# Designing a minibinder for a GyrI-like protein

The target was a bacterial GyrI-like small molecule binding domain protein.

Target sequence: METIVIKLNPELLENPDLDLRYTVPDRIEELSDKKIMDNGYDYLEGQNNPIGIWMKTESAEQNYQFIIDMLKKEMFLENDLSKSAEIYISKSDCDELENCKKVYPL

Starting binder: GISPEARKAAKLAIWAVFGQAMKGKKTPTKEEEIEAARQFLDGSTSEELEAKYKALTEEERQLAEEFIREEIERLQ

Backbone model:
Amino acid sequence: METIVIKLNPELLENPDLDLRYTVPDRIEELSDKKIMDNGYDYLEGQNNPIGIWMKTESAEQNYQFIIDMLKKEMFLENDLSKSAEIYISKSDCDELENCKKVYPL
Amino acid sequence: GISPEARKAAKLAIWAVFGQAMKGKKTPTKEEEIEAARQFLDGSTSEELEAKYKALTEEERQLAEEFIREEIERLQ
């Protein structure tokens, strides 16, 4: 399984609701028909208390654009996440963000 | 009613509670998150969280405590 991480900085959110830890991965899993599955969340290093929403999939390179497109079409708890989210990928079952490649925004 | 600004400030505060308590930790357990939330409610918090808490209005503090209690319930 490969890795996709969605990084959220609460200071950049219109509505910094911790339920995003659940609603974001749940919706992605639903819309992708479980091709992109929830793999938990972390409280990341860095200023302003960012979180990482970790997802697993068979091909991160083939699936991360689906997430970008979805964030541009839907609001999540009153947030336009396409404006503030960062997306990282890895070809491995990675659990360290520093070992992932940032693919959004470029 | 409660102002949108007060709600957002309270939400940022509770996000900071979890972020500061578990900064740099990978995949915290539900028990760890509940403990962080309870330490906040008991006033057993870091110096950084204490400063953020003291900067809130009384309304914002009450909202933050309400939200953190709701989070404990969700995590159980």
């Amino acid at each position: 399984m490969e890795t996709i991480v969605i990084k959220l900085n609460p200071e950049l959110l219109e509505n910094p609701d911790l339920d995003l830890r659940y609603t974001v991965p749940d919706r992605i899993e639903e819309l992708s028909d479980k091709k992109i599955m929830d793999n938990g969340y972390d409280y990341l290093e860095g200023q302003n208390n960012p979180i990482g929403i970790w997802m697993k999939t068979e091909s991160a390179e083939q699936n991360y654009q689906f997430i970008i497109d979805m964030l541009k079409k839907e609001m999540f708890l009153e947030n336009d996440l396409s404006k503030s989210a960062e997306i990282y990928i890895s070809k491995s079952d990675c659990d360290e963000l520093e070992n992932c490649k940032k693919v959004y925004p470029l | 009613g409660i102002s949108p600004e007060a709600r957002k400030a309270a939400k940022l505060a509770i996000w900071a509670v979890f972020g500061q308590a578990m900064k740099g930790k990978k995949t915290p357990t539900k028990e760890e998150e509940i403990e962080a939330a309870r330490q906040f409610l008991d006033g057993s918090t870091s110096e950084e969280l204490e400063a953020k808490y003291k900067a809130l209005t009384e309304e914002e503090r009450q909202l933050a405590e309400e939200f953190i209690r709701e989070e404990i319930e969700r995590l159980q």

All structures and outcomes here were predicted by computer, and none was checked by experiment.

## The binder's loops and the surface around target Tyr43

Round 1 changed binder lysine 26 to glutamate, which seemed unfavorable to predicted binding. This loop lysine had grazed target Asp42, Asp95 and Glu96, all acidic. Glutamate put a negative charge beside target Asp95, so repulsion was the likely cost.

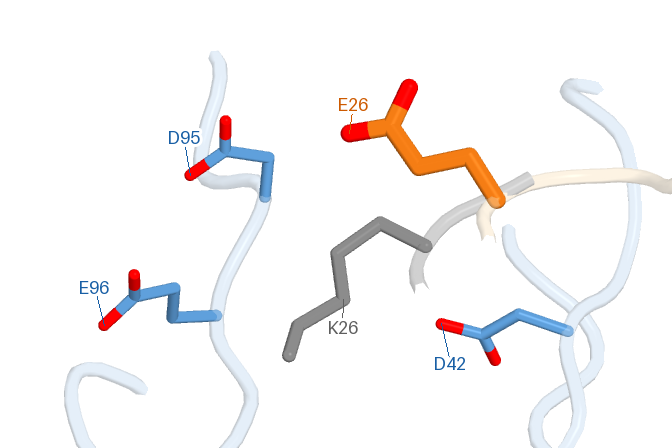
Lysine 26 to glutamate, with the old side chain in gray, the new in orange, and target Asp42, Asp95 and Glu96 in blue. These views use one predicted model apiece and draw its polar contacts as dashes; the text goes by what most predictions agree on, which may be fewer bonds.

Carrying methionine 22 to leucine in round 2, the binder was predicted to attach more firmly, and this became the best design so far. Both side chains lay against target Tyr43 from helix 1. Leucine, being less flexible, may have offered the ring a better-defined nonpolar surface.

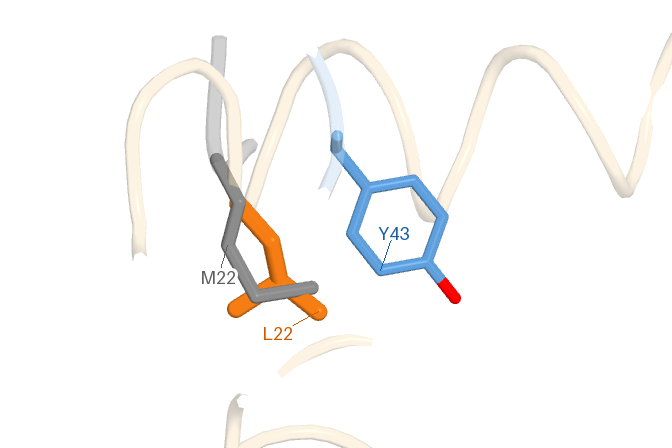
Methionine 22 to leucine beside target Tyr43.

For round 3, proline 28 to tryptophan, the computed call was no difference, so proline stayed. The larger loop residue still touched target Tyr41 and Tyr43 and added target Asp42. However, binder Glu33 lost contacts, including its salt bridge to target Arg21, perhaps cancelling any gain.

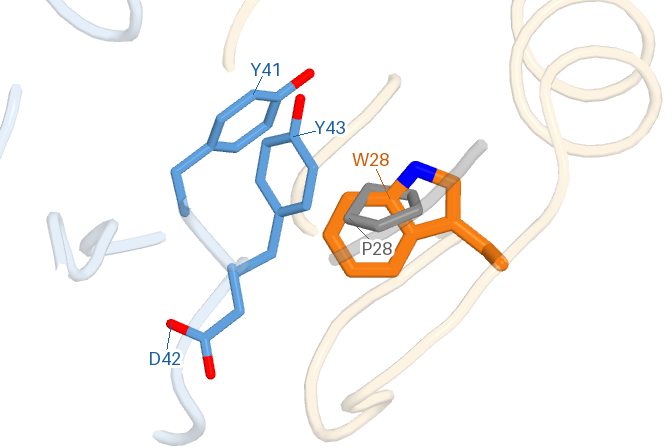
Proline 28 to tryptophan with target Tyr41, Asp42 and Tyr43.

In round 4, threonine 27 to asparagine appeared to favor modelled binding and was carried forward. This loop position kept its backbone pairing with target Tyr41, while the new side chain added a hydrogen bond to that same backbone. Binder Lys23 also gained a hydrogen bond to the backbone of target Gly46, and binder Lys25 paired backbones with target Tyr43, suggesting that the whole loop sat better.

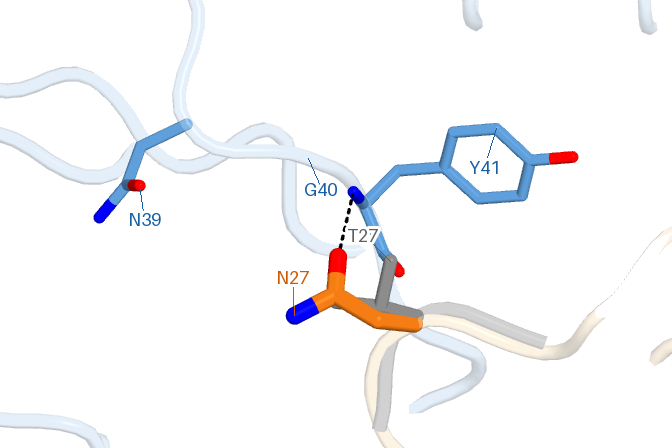
Threonine 27 to asparagine with target Asn39, Gly40 and Tyr41.

With glycine 43 to glutamate in round 5, the binder was expected to hold less firmly. Neither residue made lasting contact with the target, so the contacts did not explain the result. This binder loop may have needed glycine's backbone freedom.

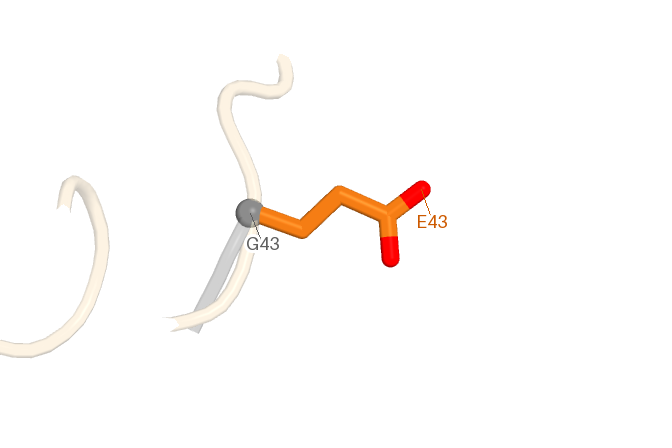
Binder glycine 43 to glutamate, with no target residue near enough to draw.

## The helices and their polar contacts

Round 6 combined leucine 22 to valine with glutamate 71 to aspartate, and the prediction was far worse. Valine still met target Tyr43, and in helix 4 aspartate retained the salt bridge to target Arg21, but binder Gln20 lost its hydrogen bond to target Asn49. Both replacements are shorter and less suited to helices, so either could have been responsible.

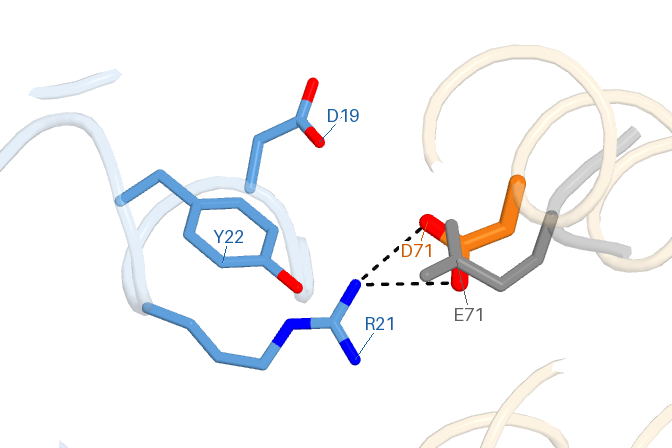
Glutamate 71 to aspartate with target Asp19, Arg21 and Tyr22.

In round 7, lysine 8 to phenylalanine and lysine 52 to isoleucine seemed inconsequential for predicted binding and were not kept. In helix 1, phenylalanine stayed against target Pro16 but could not replace lysine's hydrogen bond to the backbone of target Leu13. In helix 3, position 52 lost only a glancing contact with target Asn49. New contacts from binder Trp15 to target Leu8 and Leu20 may have compensated.

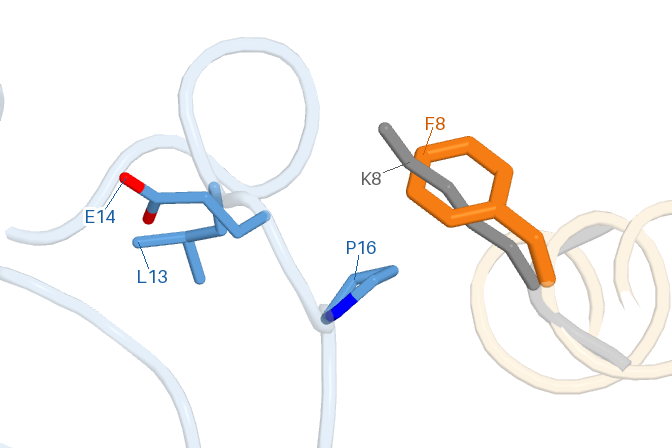
Lysine 8 to phenylalanine with target Leu13, Glu14 and Pro16.

Carrying glutamine 20 to isoleucine and glutamate 33 to leucine in round 8, the binder was predicted to attach about as firmly, leaving the best design so far unchanged. Position 20, in helix 1, lost its hydrogen bond to target Asn49. Position 33, in helix 2, gave up its salt bridge to target Arg21 and hydrogen bonds to target Tyr41 and Tyr43. These polar contacts may have only just repaid the cost of displacing water.

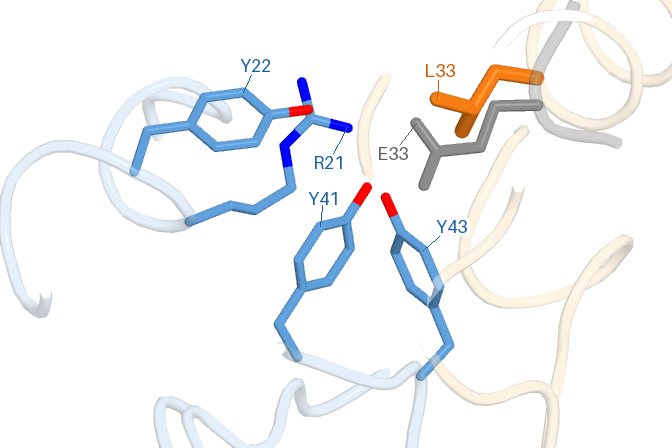
Glutamate 33 to leucine with target Arg21, Tyr22, Tyr41 and Tyr43.

For round 9, leucine 22 to proline with arginine 74 to isoleucine, the computed call was far worse. Position 22 nearly lost touch with target Tyr43, and position 74, in helix 4, lost its salt bridge to target Asp19. Proline also tends to disrupt helices, but the two edits' effects could not be separated.

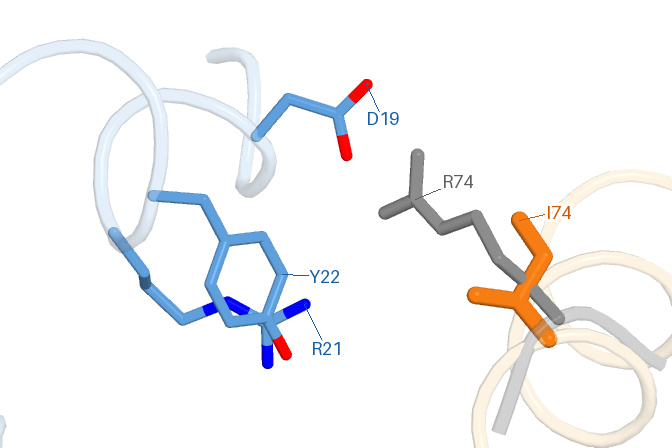
Arginine 74 to isoleucine with target Asp19, Arg21 and Tyr22.

## Helix 1 and the loop along the target's strand

In round 10, lysine 11 to valine and asparagine 27 to arginine appeared neutral for modelled binding and were dropped. Valine lost lysine's hydrogen bond to target Asn15 and salt bridge to target Asp17, but binder Arg7 took over both. Position 27 traded its bonds to target Tyr41 for a hydrogen bond to the backbone of target Asn39 and contact with target Gly40 and Trp54. The exchanges apparently balanced.

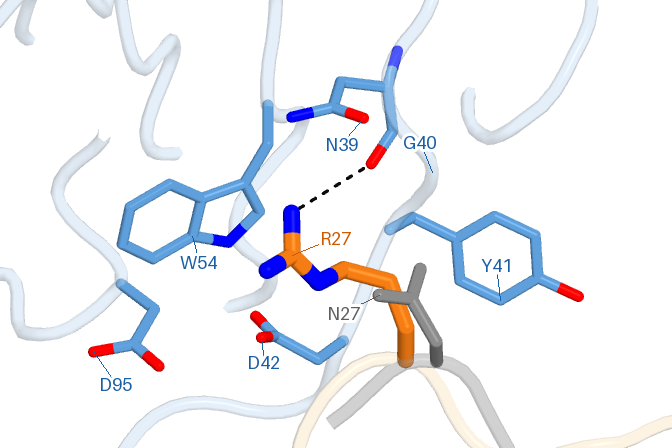
Asparagine 27 to arginine with target Asn39, Gly40, Tyr41 and Trp54.

With leucine 22 to isoleucine in round 11, the binder was expected to hold less firmly. Contact with target Tyr43 remained, but binder Lys23, Lys25 and Lys26 lost hydrogen bonds to the target's backbone. Isoleucine branches closer to the main chain than leucine, which may have shifted the adjoining loop.

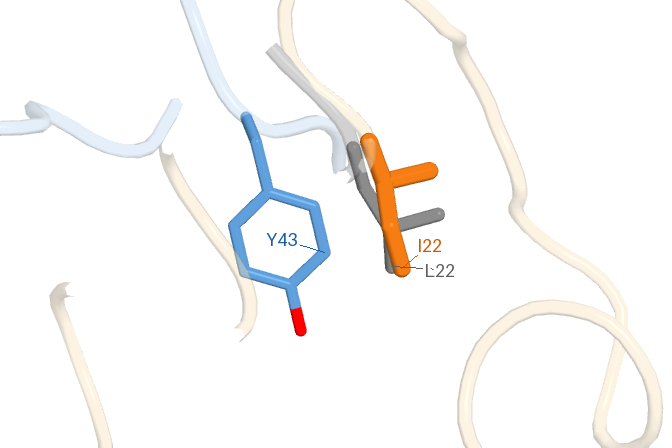
Leucine 22 to isoleucine beside target Tyr43.

Round 12 paired glycine 24 to isoleucine with glutamate 33 to glutamine, and the prediction was far worse. Binder positions 24 and 25 both lost their backbone pairing with target Tyr43. Glutamine kept the hydrogen bonds to the target tyrosines and replaced the salt bridge to target Arg21 with a hydrogen bond. Since round 8 had tolerated losing that charge, the glycine edit was the likelier cause, though it was not isolated.

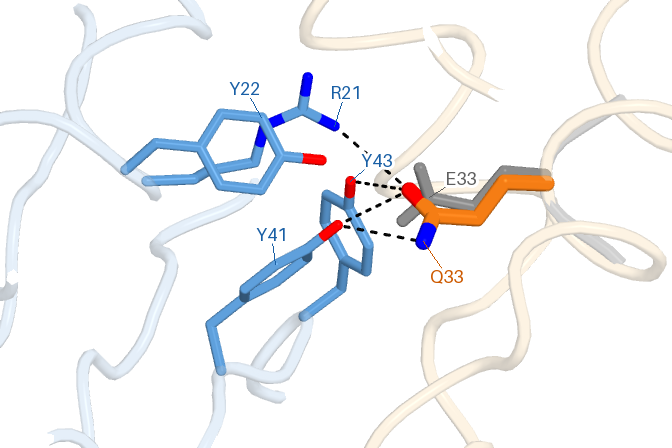
Glutamate 33 to glutamine with target Arg21, Tyr22, Tyr41 and Tyr43.

In round 13, glutamine 20 to serine seemed to matter little for predicted binding, and glutamine stayed. The shorter serine only brushed target Asn49, losing the hydrogen bond. As in round 8, that bond looked dispensable.

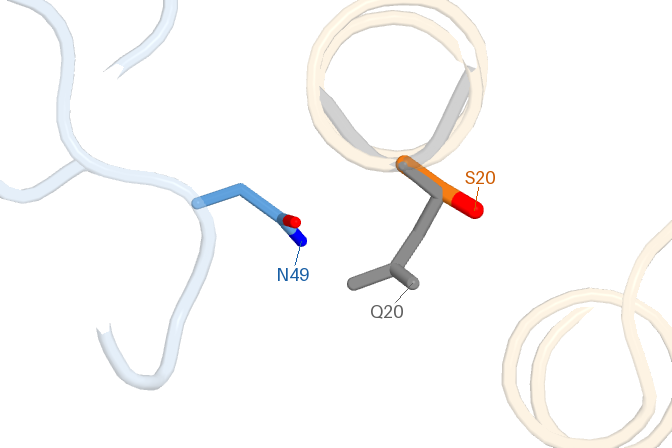
Glutamine 20 to serine beside target Asn49.

## Around target Leu18 and Tyr43

Carrying phenylalanine 18 to tyrosine and leucine 22 to arginine in round 14, the binder was predicted to attach much less firmly. Both helix 1 positions still met target Tyr43, and position 18 still met target Leu18, but binder Pro28 lost contact with that tyrosine. Adding a hydroxyl and a charge probably suited this largely nonpolar patch poorly.

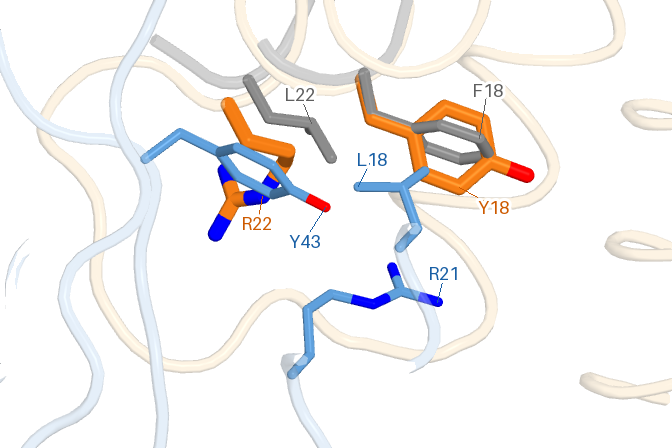
Phenylalanine 18 to tyrosine and leucine 22 to arginine with target Leu18, Arg21 and Tyr43.

For round 15, glycine 24 to leucine, the computed call was worse. Leucine kept the backbone pairing with target Tyr43 and added contact with target Glu45, yet binder Lys23 and Lys25 lost their hydrogen bonds to the target's backbone. Glycine probably permitted a loop shape that neither leucine nor isoleucine readily adopted.

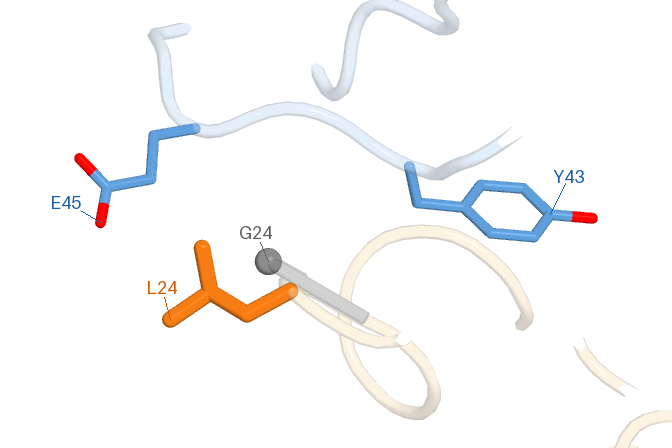
Glycine 24 to leucine with target Tyr43 and Glu45.

In round 16, phenylalanine 18 to alanine and arginine 74 to glutamate appeared strongly unfavorable to modelled binding. Alanine still touched target Tyr43 but no longer reached target Leu18, while glutamate turned the salt bridge with target Asp19 into a meeting of like charges. Lost packing, repulsion or both could explain the drop.

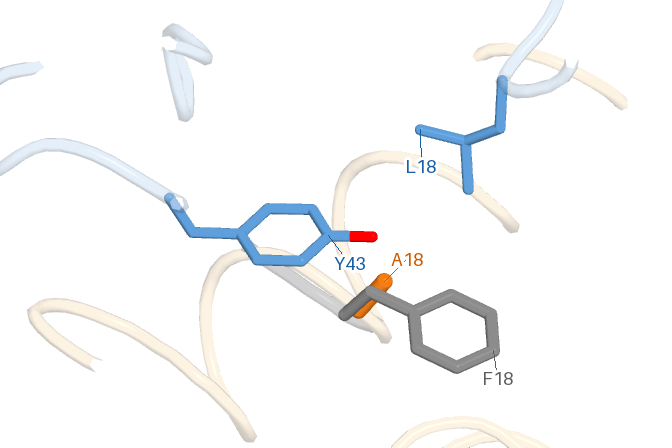
Phenylalanine 18 to alanine with target Leu18 and Tyr43.

With isoleucine 14 to lysine and glutamate 33 to leucine in round 17, the binder was expected to hold more firmly, and both edits were kept. Isoleucine had only skimmed target Leu18, whereas lysine rested against it, plausibly through its long hydrocarbon stem. Position 33 again gave up its polar bonds, and binder Lys52 gained a salt bridge to target Glu11. Neither edit was tried alone, so the credit belonged to the pair.

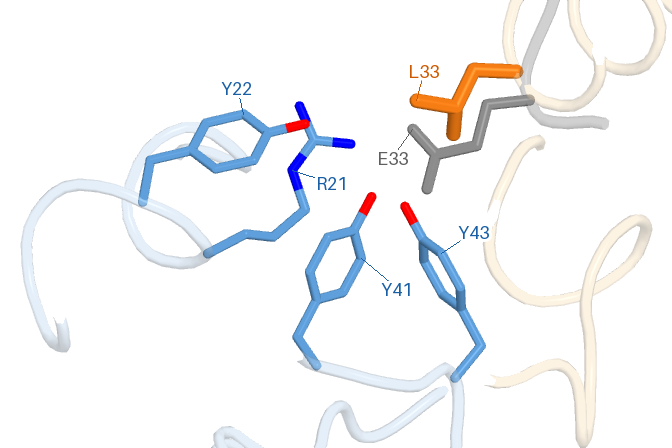
Glutamate 33 to leucine with target Arg21, Tyr22, Tyr41 and Tyr43.

## The whole interface

The best design overall came from round 17 and was predicted to be far better than the start, with a confidently modelled interface. It carried isoleucine 14 to lysine, methionine 22 to leucine, threonine 27 to asparagine and glutamate 33 to leucine.

Final binder: GISPEARKAAKLAKWAVFGQALKGKKNPTKEELIEAARQFLDGSTSEELEAKYKALTEEERQLAEEFIREEIERLQ

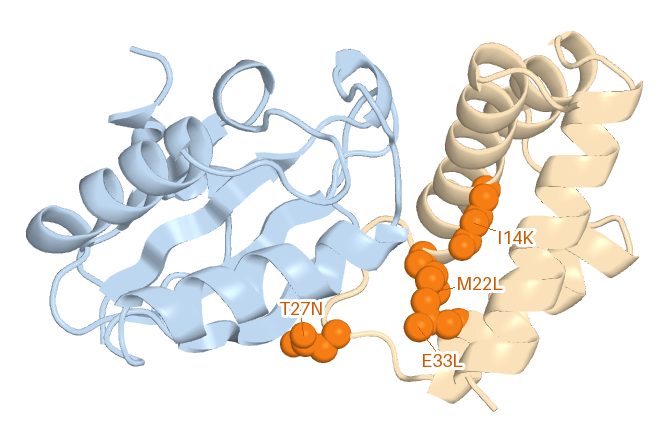
The final complex, with the target in pale blue, the binder in pale orange and the changed side chains as orange spheres.

The predictions favored a nonpolar face on binder helix 1, with Phe18 spanning target Leu18 and Tyr43 and leucine at position 22. Binder Trp15, never edited, lay among target Pro10, Leu13, Pro16, Leu18 and Ile51. In the following loop, they favored glycine at 24 and asparagine at 27, both hydrogen bonded to the target's backbone.

Charges were mostly complementary: binder Lys26 faced an acidic patch, and binder Arg74 and Glu71, edited only alongside other positions, paired with target Asp19 and Arg21 respectively. Lysine at 14 and leucine at 33 were favored together, while position 20 was tolerant. The models argued against an acid at 26, bulk at 24, glutamate at binder position 43, and side chains at 22 that branch next to the backbone. Proline or arginine at 22 also looked risky, though each was seen only with another edit.